Antibody Fv design against a DnaJ homolog

Target, DnaJ homolog subfamily B member 8-like isoform X2 from lamiids (possibly a single domain): MESSRGPPSYYSILGVNAESSDEEIRRAYLKLAMQWHPDKWTKNPTQLGEAKQKFQQIQEAYLVLSDHSKRTMYNAGAYDLDEDNEEIEVGVCLECPDLNY

Starting Fv: VH: EVQLQESGPSLVKPSQTLSLTCSVTGDSIFFHLWSWIRKFPGNKLEYMGYIFEGEPDDYHPSLKSRISITRDTSKNQYYLQLNSVTTEDTATYYCARFPRPYWGQGTSVTVSS VL: DIVLTQSPATLSVTPGDSVSLSCRASQSISDDLHWYQQKSHESPRLLIKYADILQSGIPSRFSGSGSGTDFTLSINSVETEDFGMYFCQQTYDVLLTFGGGTKLEIK

Predicted structure:
């Protein structure tokens, strides 16, 4: 159960809930990734910066929630984002759009 | 550079299964819509469907009963399987990635007795 | 699914003419509409993405406009290399779709 006062959870970033199925999480990710794809927002540098930030948040949320082991650790409050940031950034950057490499 | 290449038979008999392979270099098969598209002899394009992370994916409604798209990450390949083909399935088949599209060269498939 | 209707089906022109190709969506797709050119024996080539963003390496005589349901590809002063098929494509929905195409041919 997530507090409404803390930083947004990965579930809220994807617009899903803690009971959501793998399919619901995947579809929510794809919809948001298409909406916030940096290529859509290139006309205005401020909008591009916001889109890149949103896209990164969406991808990070998905990388954790789509992996059964990571999702279980996240739900238990045991997932340590600070220790995984370097590995997550490398993994995300290796598969991110060119604008984020 | 990302490159996609289709391979498979150029001739298939009616009622058989069409099986095609897309080999991908320069990118890993993650976080994109890894797709199959076909062009019919009348120059109409049909988006057949995609795979995302190996899970069951959206297919063109007319194909749902006989299409399967799968992948093998160790070979960096993804596959089209189209069952029970008829002559109406004669087309050029493309693999492609979206968004930020890269297209294969296409492979011509004829369905004929 | 989202249906894209392209018109006209065939457009016969003389080099130097300026033309407009139409794509209409069955529902609002914001500006998530892309234009491709396909010449004989080639793969589709992306010209315009997100309605009006001209791709690198595409001549400036090509331009796109529209949002919502009505979109236009314009070619100012058609050149002989421009003849071929033109398709619109939407990415508003994850199940992508293409329009039926417009054939641009020499008159």

Numbering runs sequentially along each chain. Binder residues are marked heavy or light, and all others belong to the target. Every structure and outcome here is computed, and none is measured.

The site combines a largely hydrophobic helical surface (Tyr29, Leu30, Met34, Tyr62, Leu63) with charged residues on either side. Heavy CDR-H2 faces Arg26 and Arg27, while CDR-H3 and the light chain meet the stretch from His37 to Lys43. Each round modifies the parent, meaning the best design so far.

Round 1. With heavy Tyr50Arg/Glu55Tyr and light Tyr50Asn, the predicted hold on the target is far looser than the parent's. In the parent, heavy Tyr50 rests against Leu30, heavy Glu55 grazes Arg26, and light Tyr50 covers Asp39 and Lys40. The variant has no reliable pose, so the cost of losing both aromatic contacts can only be inferred.

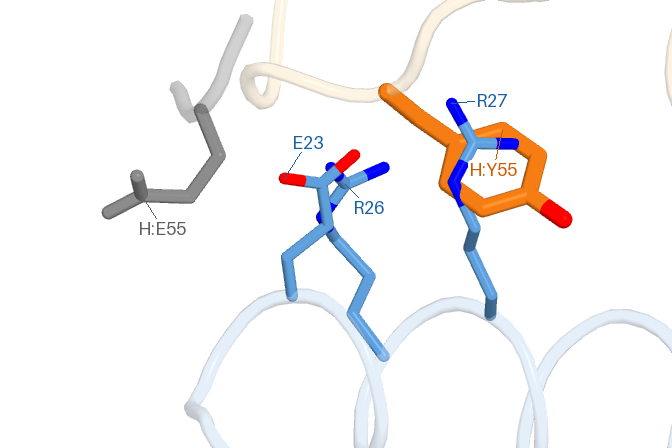
Heavy Glu55Tyr, overlaid on the parent's pose near Glu23, Arg26 and Arg27, with the old side chain gray, the new one orange and target residues blue. These views use one predicted model apiece and draw its polar contacts as dashes; the discussion ignores those that don't recur across predictions.

Round 2. Modelled engagement fades with heavy Phe31His/Arg100Asn and light Asp32Tyr. Heavy 31, in CDR-H1, leaves Tyr29, Tyr62 and Leu63 for Val92. Heavy 100 trades its Asp39 salt bridge for a hydrogen bond to Glu95, and light 32 trades its Lys40 bridge for packing and a bond to the Gln35 backbone. Neutral contacts apparently do not repay the lost charge pairs and hydrophobic cover.

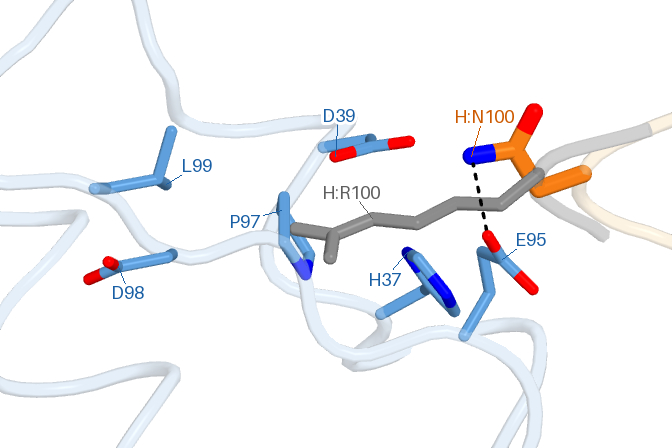
Heavy Arg100Asn with His37, Asp39, Glu95, Pro97 and Asp98.

Round 3. Heavy Phe31Leu/Glu53Asp/Asp57Thr is predicted to associate more readily, and it becomes the parent. Heavy Leu31 lies against Gln59 and Tyr62, while the shorter heavy Asp53 keeps the hydrogen bond to Tyr62. Heavy Thr57 gives up a salt bridge with Arg26 and makes a backbone hydrogen bond to Arg27. Smaller side chains may fit better around Tyr62, but no single change can be credited.

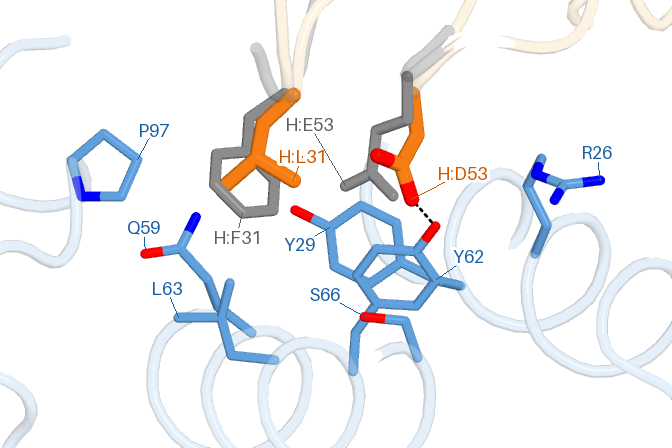
Heavy Phe31Leu/Glu53Asp with Tyr29, Gln59, Tyr62 and Leu63.

Round 4. The model suggests that heavy Tyr50Glu/Asp58Ala with light Asp32Glu leaves affinity much lower. Heavy 50 loses its faint contact with Leu30, and heavy Ala58 cannot pair with Arg27. Light Glu32 still bridges to Lys40, which makes the heavy changes the likelier cause.

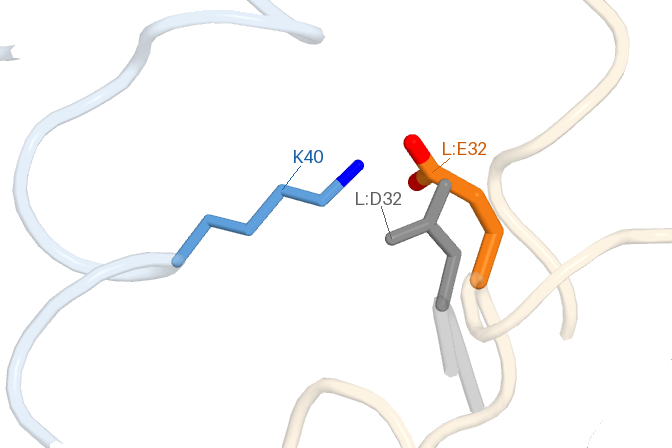
Light Asp32Glu beside Lys40.

Round 5. Heavy Phe30Arg is predicted to bind about as well as the parent and is not kept. The phenylalanine sits against Leu63, which the arginine only brushes. That hydrophobic contact seems to contribute little in this parent.

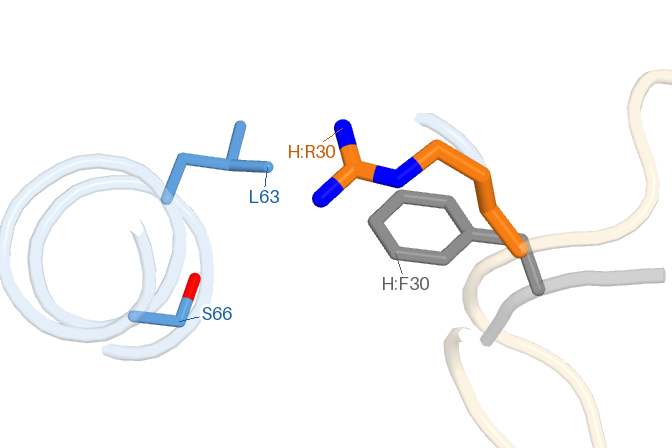
Heavy Phe30Arg near Leu63 and Ser66.

Round 6. According to the structural model, heavy Leu31Tyr/Phe52Val with light Tyr50Arg sharply decreases binding. The variant cannot be placed with confidence. In the parent, heavy Leu31 meets Gln59 and Tyr62, and heavy Phe52 spans Arg26, Tyr29, Leu30 and Tyr62, a surface valine is probably too small to cover. Light Arg50 would also put a positive charge near Lys40.

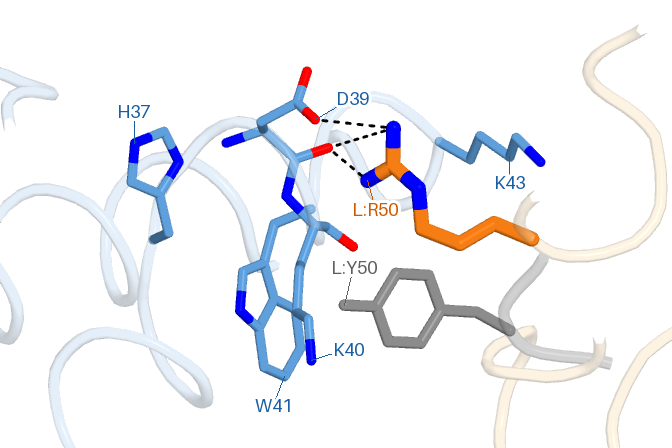
Light Tyr50Arg with His37, Asp39, Lys40 and Lys43.

Round 7. Heavy Leu33Arg/Phe52Met with light Tyr50Arg has a far weaker predicted grip. Again no dependable pose emerges. A charge replaces the leucine that lay against Met34, and the rings at heavy 52 and light 50 both disappear. Any of these could be responsible.

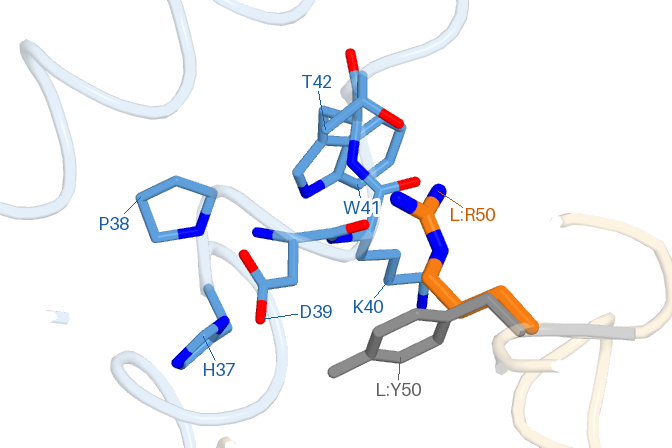
Light Tyr50Arg, overlaid on the parent's pose near His37, Asp39 and Lys40.

Round 8. Computed engagement falls steeply with heavy Leu31Asn/Asp53Ser/Arg100Gly. The pose shifts, taking heavy 31 and 53 away from Tyr62 and toward Gly91, Val92 and Cys93. Heavy Gly100 has no side chain to pair with Asp39, and heavy Pro99 leaves Met34 and His37. Giving up the Tyr62 and Asp39 contacts together plausibly lets the Fv slide.

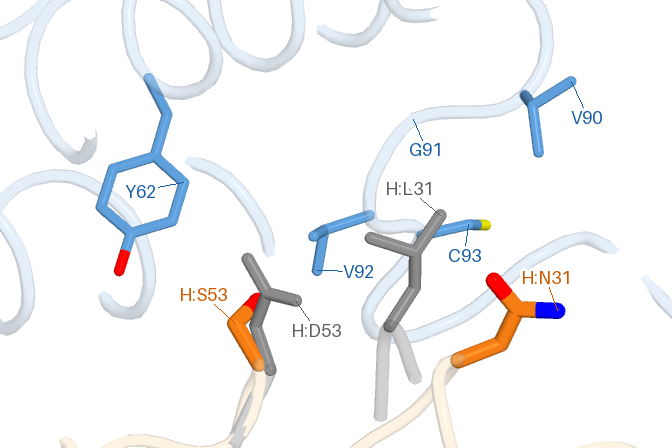
Heavy Leu31Asn/Asp53Ser with Tyr62, Gly91, Val92 and Cys93, the parent overlaid on the variant's pose.

Round 9. Heavy Phe52Tyr/Pro99Glu with light Asp32Asn is expected to associate far less readily than the parent. Its pose is too uncertain to read. The changes add a hydroxyl at the hydrophobic patch, put an acid where CDR-H3 meets Met34 and His37, and neutralize a partner of Lys40. Their effects cannot be separated.

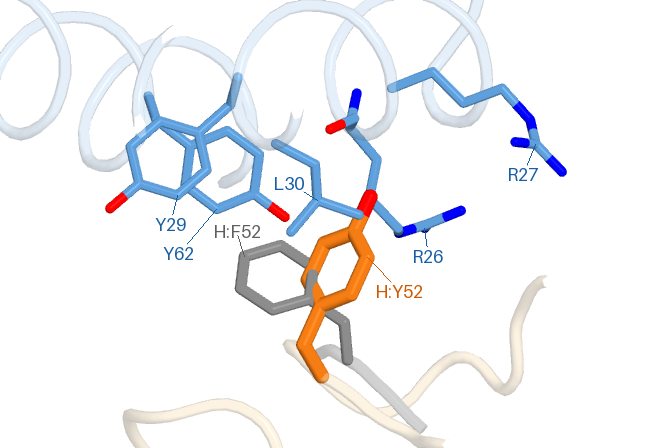
Heavy Phe52Tyr, overlaid on the parent's pose near Arg26, Tyr29, Leu30 and Tyr62.

Round 10. Heavy Thr57Gln leaves predicted affinity about where it was, and the parent stays. The backbone hydrogen bond to Arg27 gives way to packing against Arg26. Either neutral polar side chain appears acceptable here.

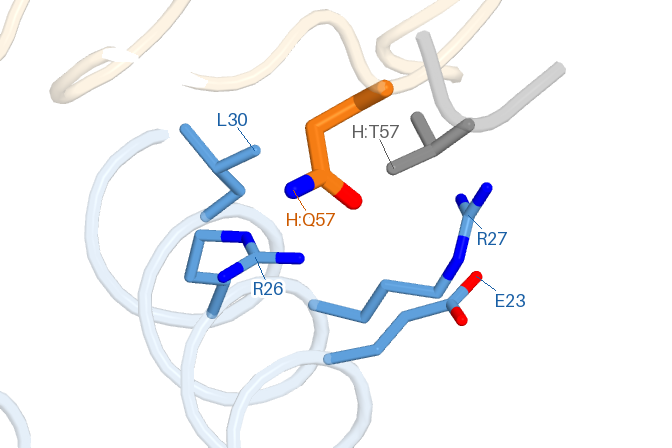
Heavy Thr57Gln with Glu23, Arg26, Arg27 and Leu30.

Round 11. According to the prediction, heavy Phe52Ile/Asp58Asn with light Tyr50Phe binds far worse. Heavy Ile52 keeps only Tyr29 from the ring's broad footprint. Heavy Asn58 loses the Arg27 salt bridge, although light Asp93 picks up that arginine. Light Phe50 still covers Asp39 and Lys40, so suspicion falls mainly on the heavy changes.

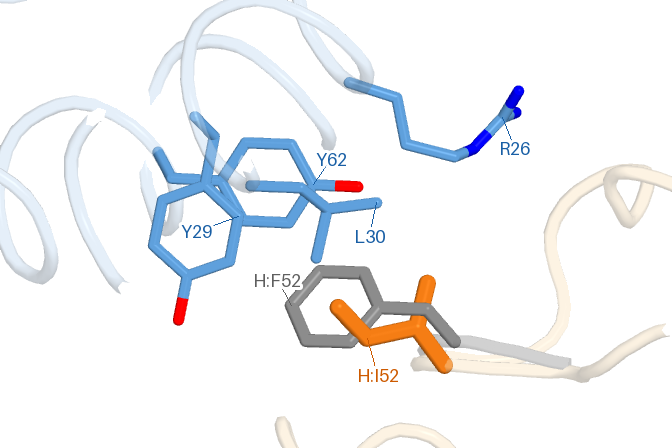
Heavy Phe52Ile with Arg26, Tyr29, Leu30 and Tyr62, the parent overlaid on the variant's pose.

Round 12. Heavy Tyr50Asp/Phe52Tyr with light Asp32Ser greatly decreases modelled binding. Heavy Asp50 makes no lasting contact, and light Ser32 only skims Lys40. Heavy Tyr52 hydrogen bonds to Tyr29 and keeps Leu30, but it parts from Arg26 and Tyr62. Heavy Leu31 and Asp53 also lose their packing against Tyr62, suggesting that the whole cluster is disturbed.

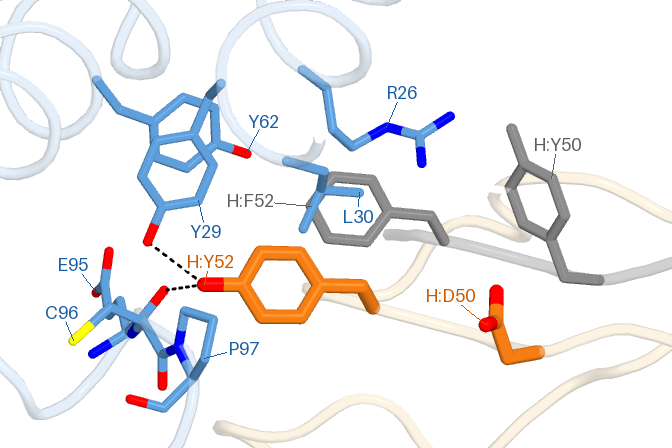
Heavy Tyr50Asp/Phe52Tyr with Arg26, Tyr29, Leu30 and Tyr62.

Round 13. Heavy His32Asn gives a firmer predicted hold and becomes the parent. Neither side chain makes steady contact with the target, but neighbouring heavy Phe30 now reaches Tyr62. The effect is probably indirect, perhaps through the shape of CDR-H1.

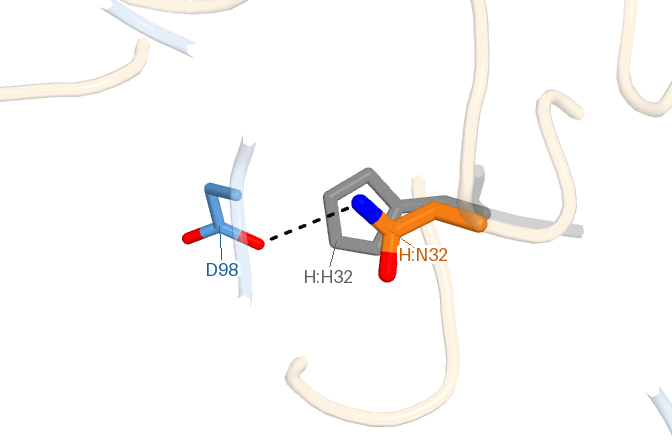
Heavy His32Asn near Asp98.

Round 14. Engagement likely weakens with heavy Asp53Ile. Isoleucine still touches Tyr62 but cannot hydrogen bond to it, and heavy Phe30 loses that tyrosine. New contacts from heavy Asn32 to Glu95 and heavy Thr57 to Arg26 do not appear to compensate. This isolated change suggests that Tyr62 needs a polar partner as well as packing.

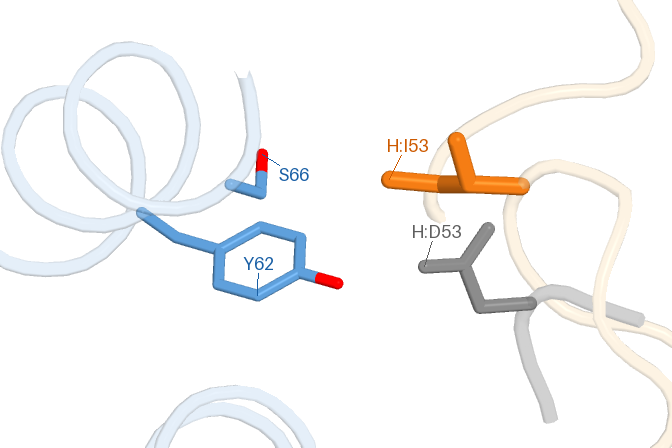
Heavy Asp53Ile beside Tyr62 and Ser66.

Round 15. Heavy Pro99Leu with light Tyr50Arg/Thr91Val is predicted to associate much less readily. The pose moves. Heavy Leu99 keeps His37 but exchanges Met34 for Glu95, while light Val91 retains only a glancing touch on Met34. Light Arg50 leaves Asp39 and, despite new hydrogen bonds, sits close to the like charge of Lys43. That repulsion and the thinner cover on Met34 may both contribute.

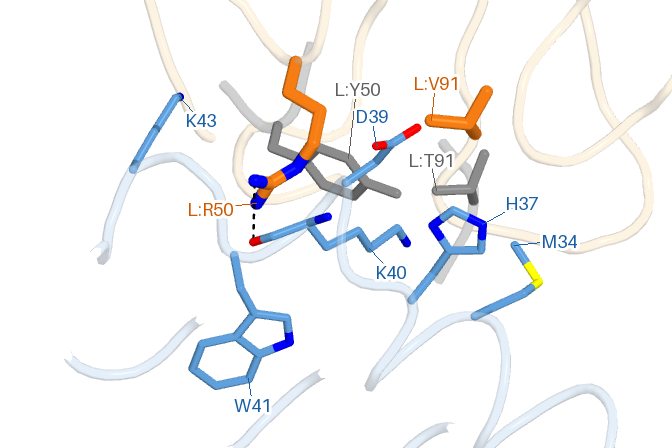
Light Tyr50Arg/Thr91Val with Met34, Asp39, Lys40 and Lys43.

Round 16. The model puts affinity lower after heavy Gly26Ile/Asn32Leu/Asp58Glu. Heavy Glu58 preserves the Arg27 salt bridge, and the other positions have no steady target contact before or after. Heavy Phe30 loses Tyr62 and heavy Leu33 loses Met34, so the bulkier side chains may be distorting CDR-H1.

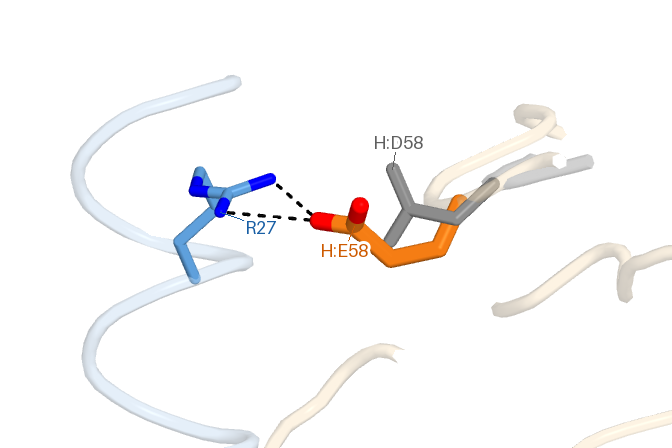
Heavy Asp58Glu beside Arg27.

Round 17. Heavy Phe30Tyr/Asn32Tyr/Leu33Tyr is predicted to bind far worse than the parent. Heavy Tyr30 leaves Tyr62 and Leu63, heavy Tyr32 finds Leu94, and heavy Tyr33 touches Leu30 as well as Met34. The contacts alone do not explain so large a drop, though the clustered rings may crowd the loop.

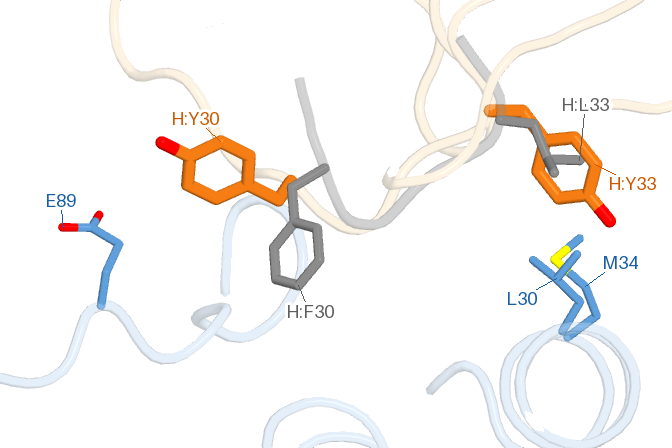
Heavy Phe30Tyr/Leu33Tyr with Leu30, Met34 and Glu89, the parent overlaid on the variant's pose.

Round 18. Light Asp52Ser leaves modelled binding essentially unaffected and is not kept. In CDR-L2, hydrogen bonds to Lys43 replace the salt bridge, and light Ile53 gains contact with that lysine. The bridge from light Lys49 to Asp39 and the contact of heavy Phe30 with Tyr62 also lapse, so neither seems essential.

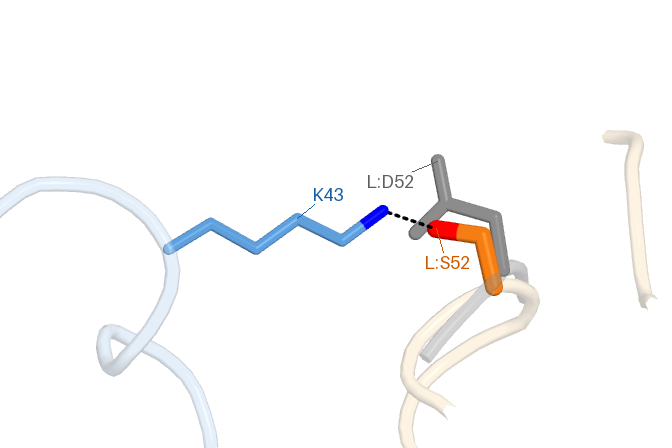
Light Asp52Ser beside Lys43.

The best design comes from round 13 and carries heavy Phe31Leu/His32Asn/Glu53Asp/Asp57Thr. It has a confidently modelled interface and is predicted to bind far better than the start.

Final Fv: VH: EVQLQESGPSLVKPSQTLSLTCSVTGDSIFLNLWSWIRKFPGNKLEYMGYIFDGEPTDYHPSLKSRISITRDTSKNQYYLQLNSVTTEDTATYYCARFPRPYWGQGTSVTVSS VL: DIVLTQSPATLSVTPGDSVSLSCRASQSISDDLHWYQQKSHESPRLLIKYADILQSGIPSRFSGSGSGTDFTLSINSVETEDFGMYFCQQTYDVLLTFGGGTKLEIK

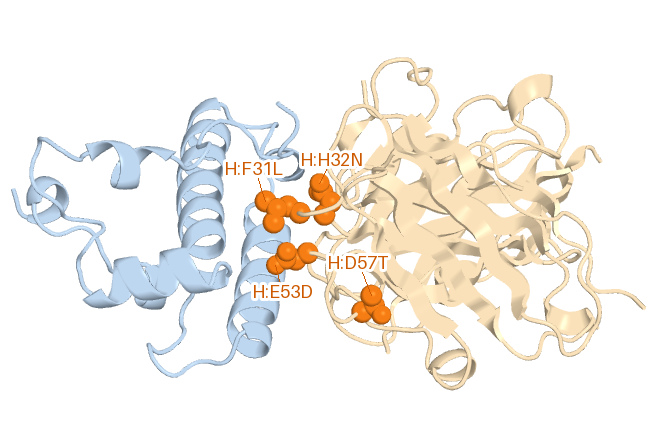
The final complex, with the target pale blue, the binder pale orange and side chains that differ from the start as orange spheres.

The predictions favor hydrophobic cover over the helices, with phenylalanine at heavy 52 and leucine at heavy 31 around Tyr29 and Tyr62. They also favor a hydrogen bond to Tyr62 from heavy Asp53, and a small polar asparagine at heavy 32. Met34 is covered by heavy Leu33, heavy Pro99 and light Thr91. Around this core, the favored designs match charges: heavy Asp58 to Arg27, heavy Arg97 and Arg100 to Asp98 and Asp39, and light Asp31 and Asp32 to Lys40. An aromatic ring at light 50 lies over Asp39 and Lys40. Heavy 30, heavy 57 and light 52 each tolerate the substitution tested alone.

The predictions disfavor isoleucine at heavy 53. They also argue against replacing heavy Phe52, putting a charge at heavy 50 or arginine at light 50, adding bulk to CDR-H1, and removing the charges that face Arg27, Asp39 and Lys40. Those changes appear only in combinations, so their individual costs remain uncertain.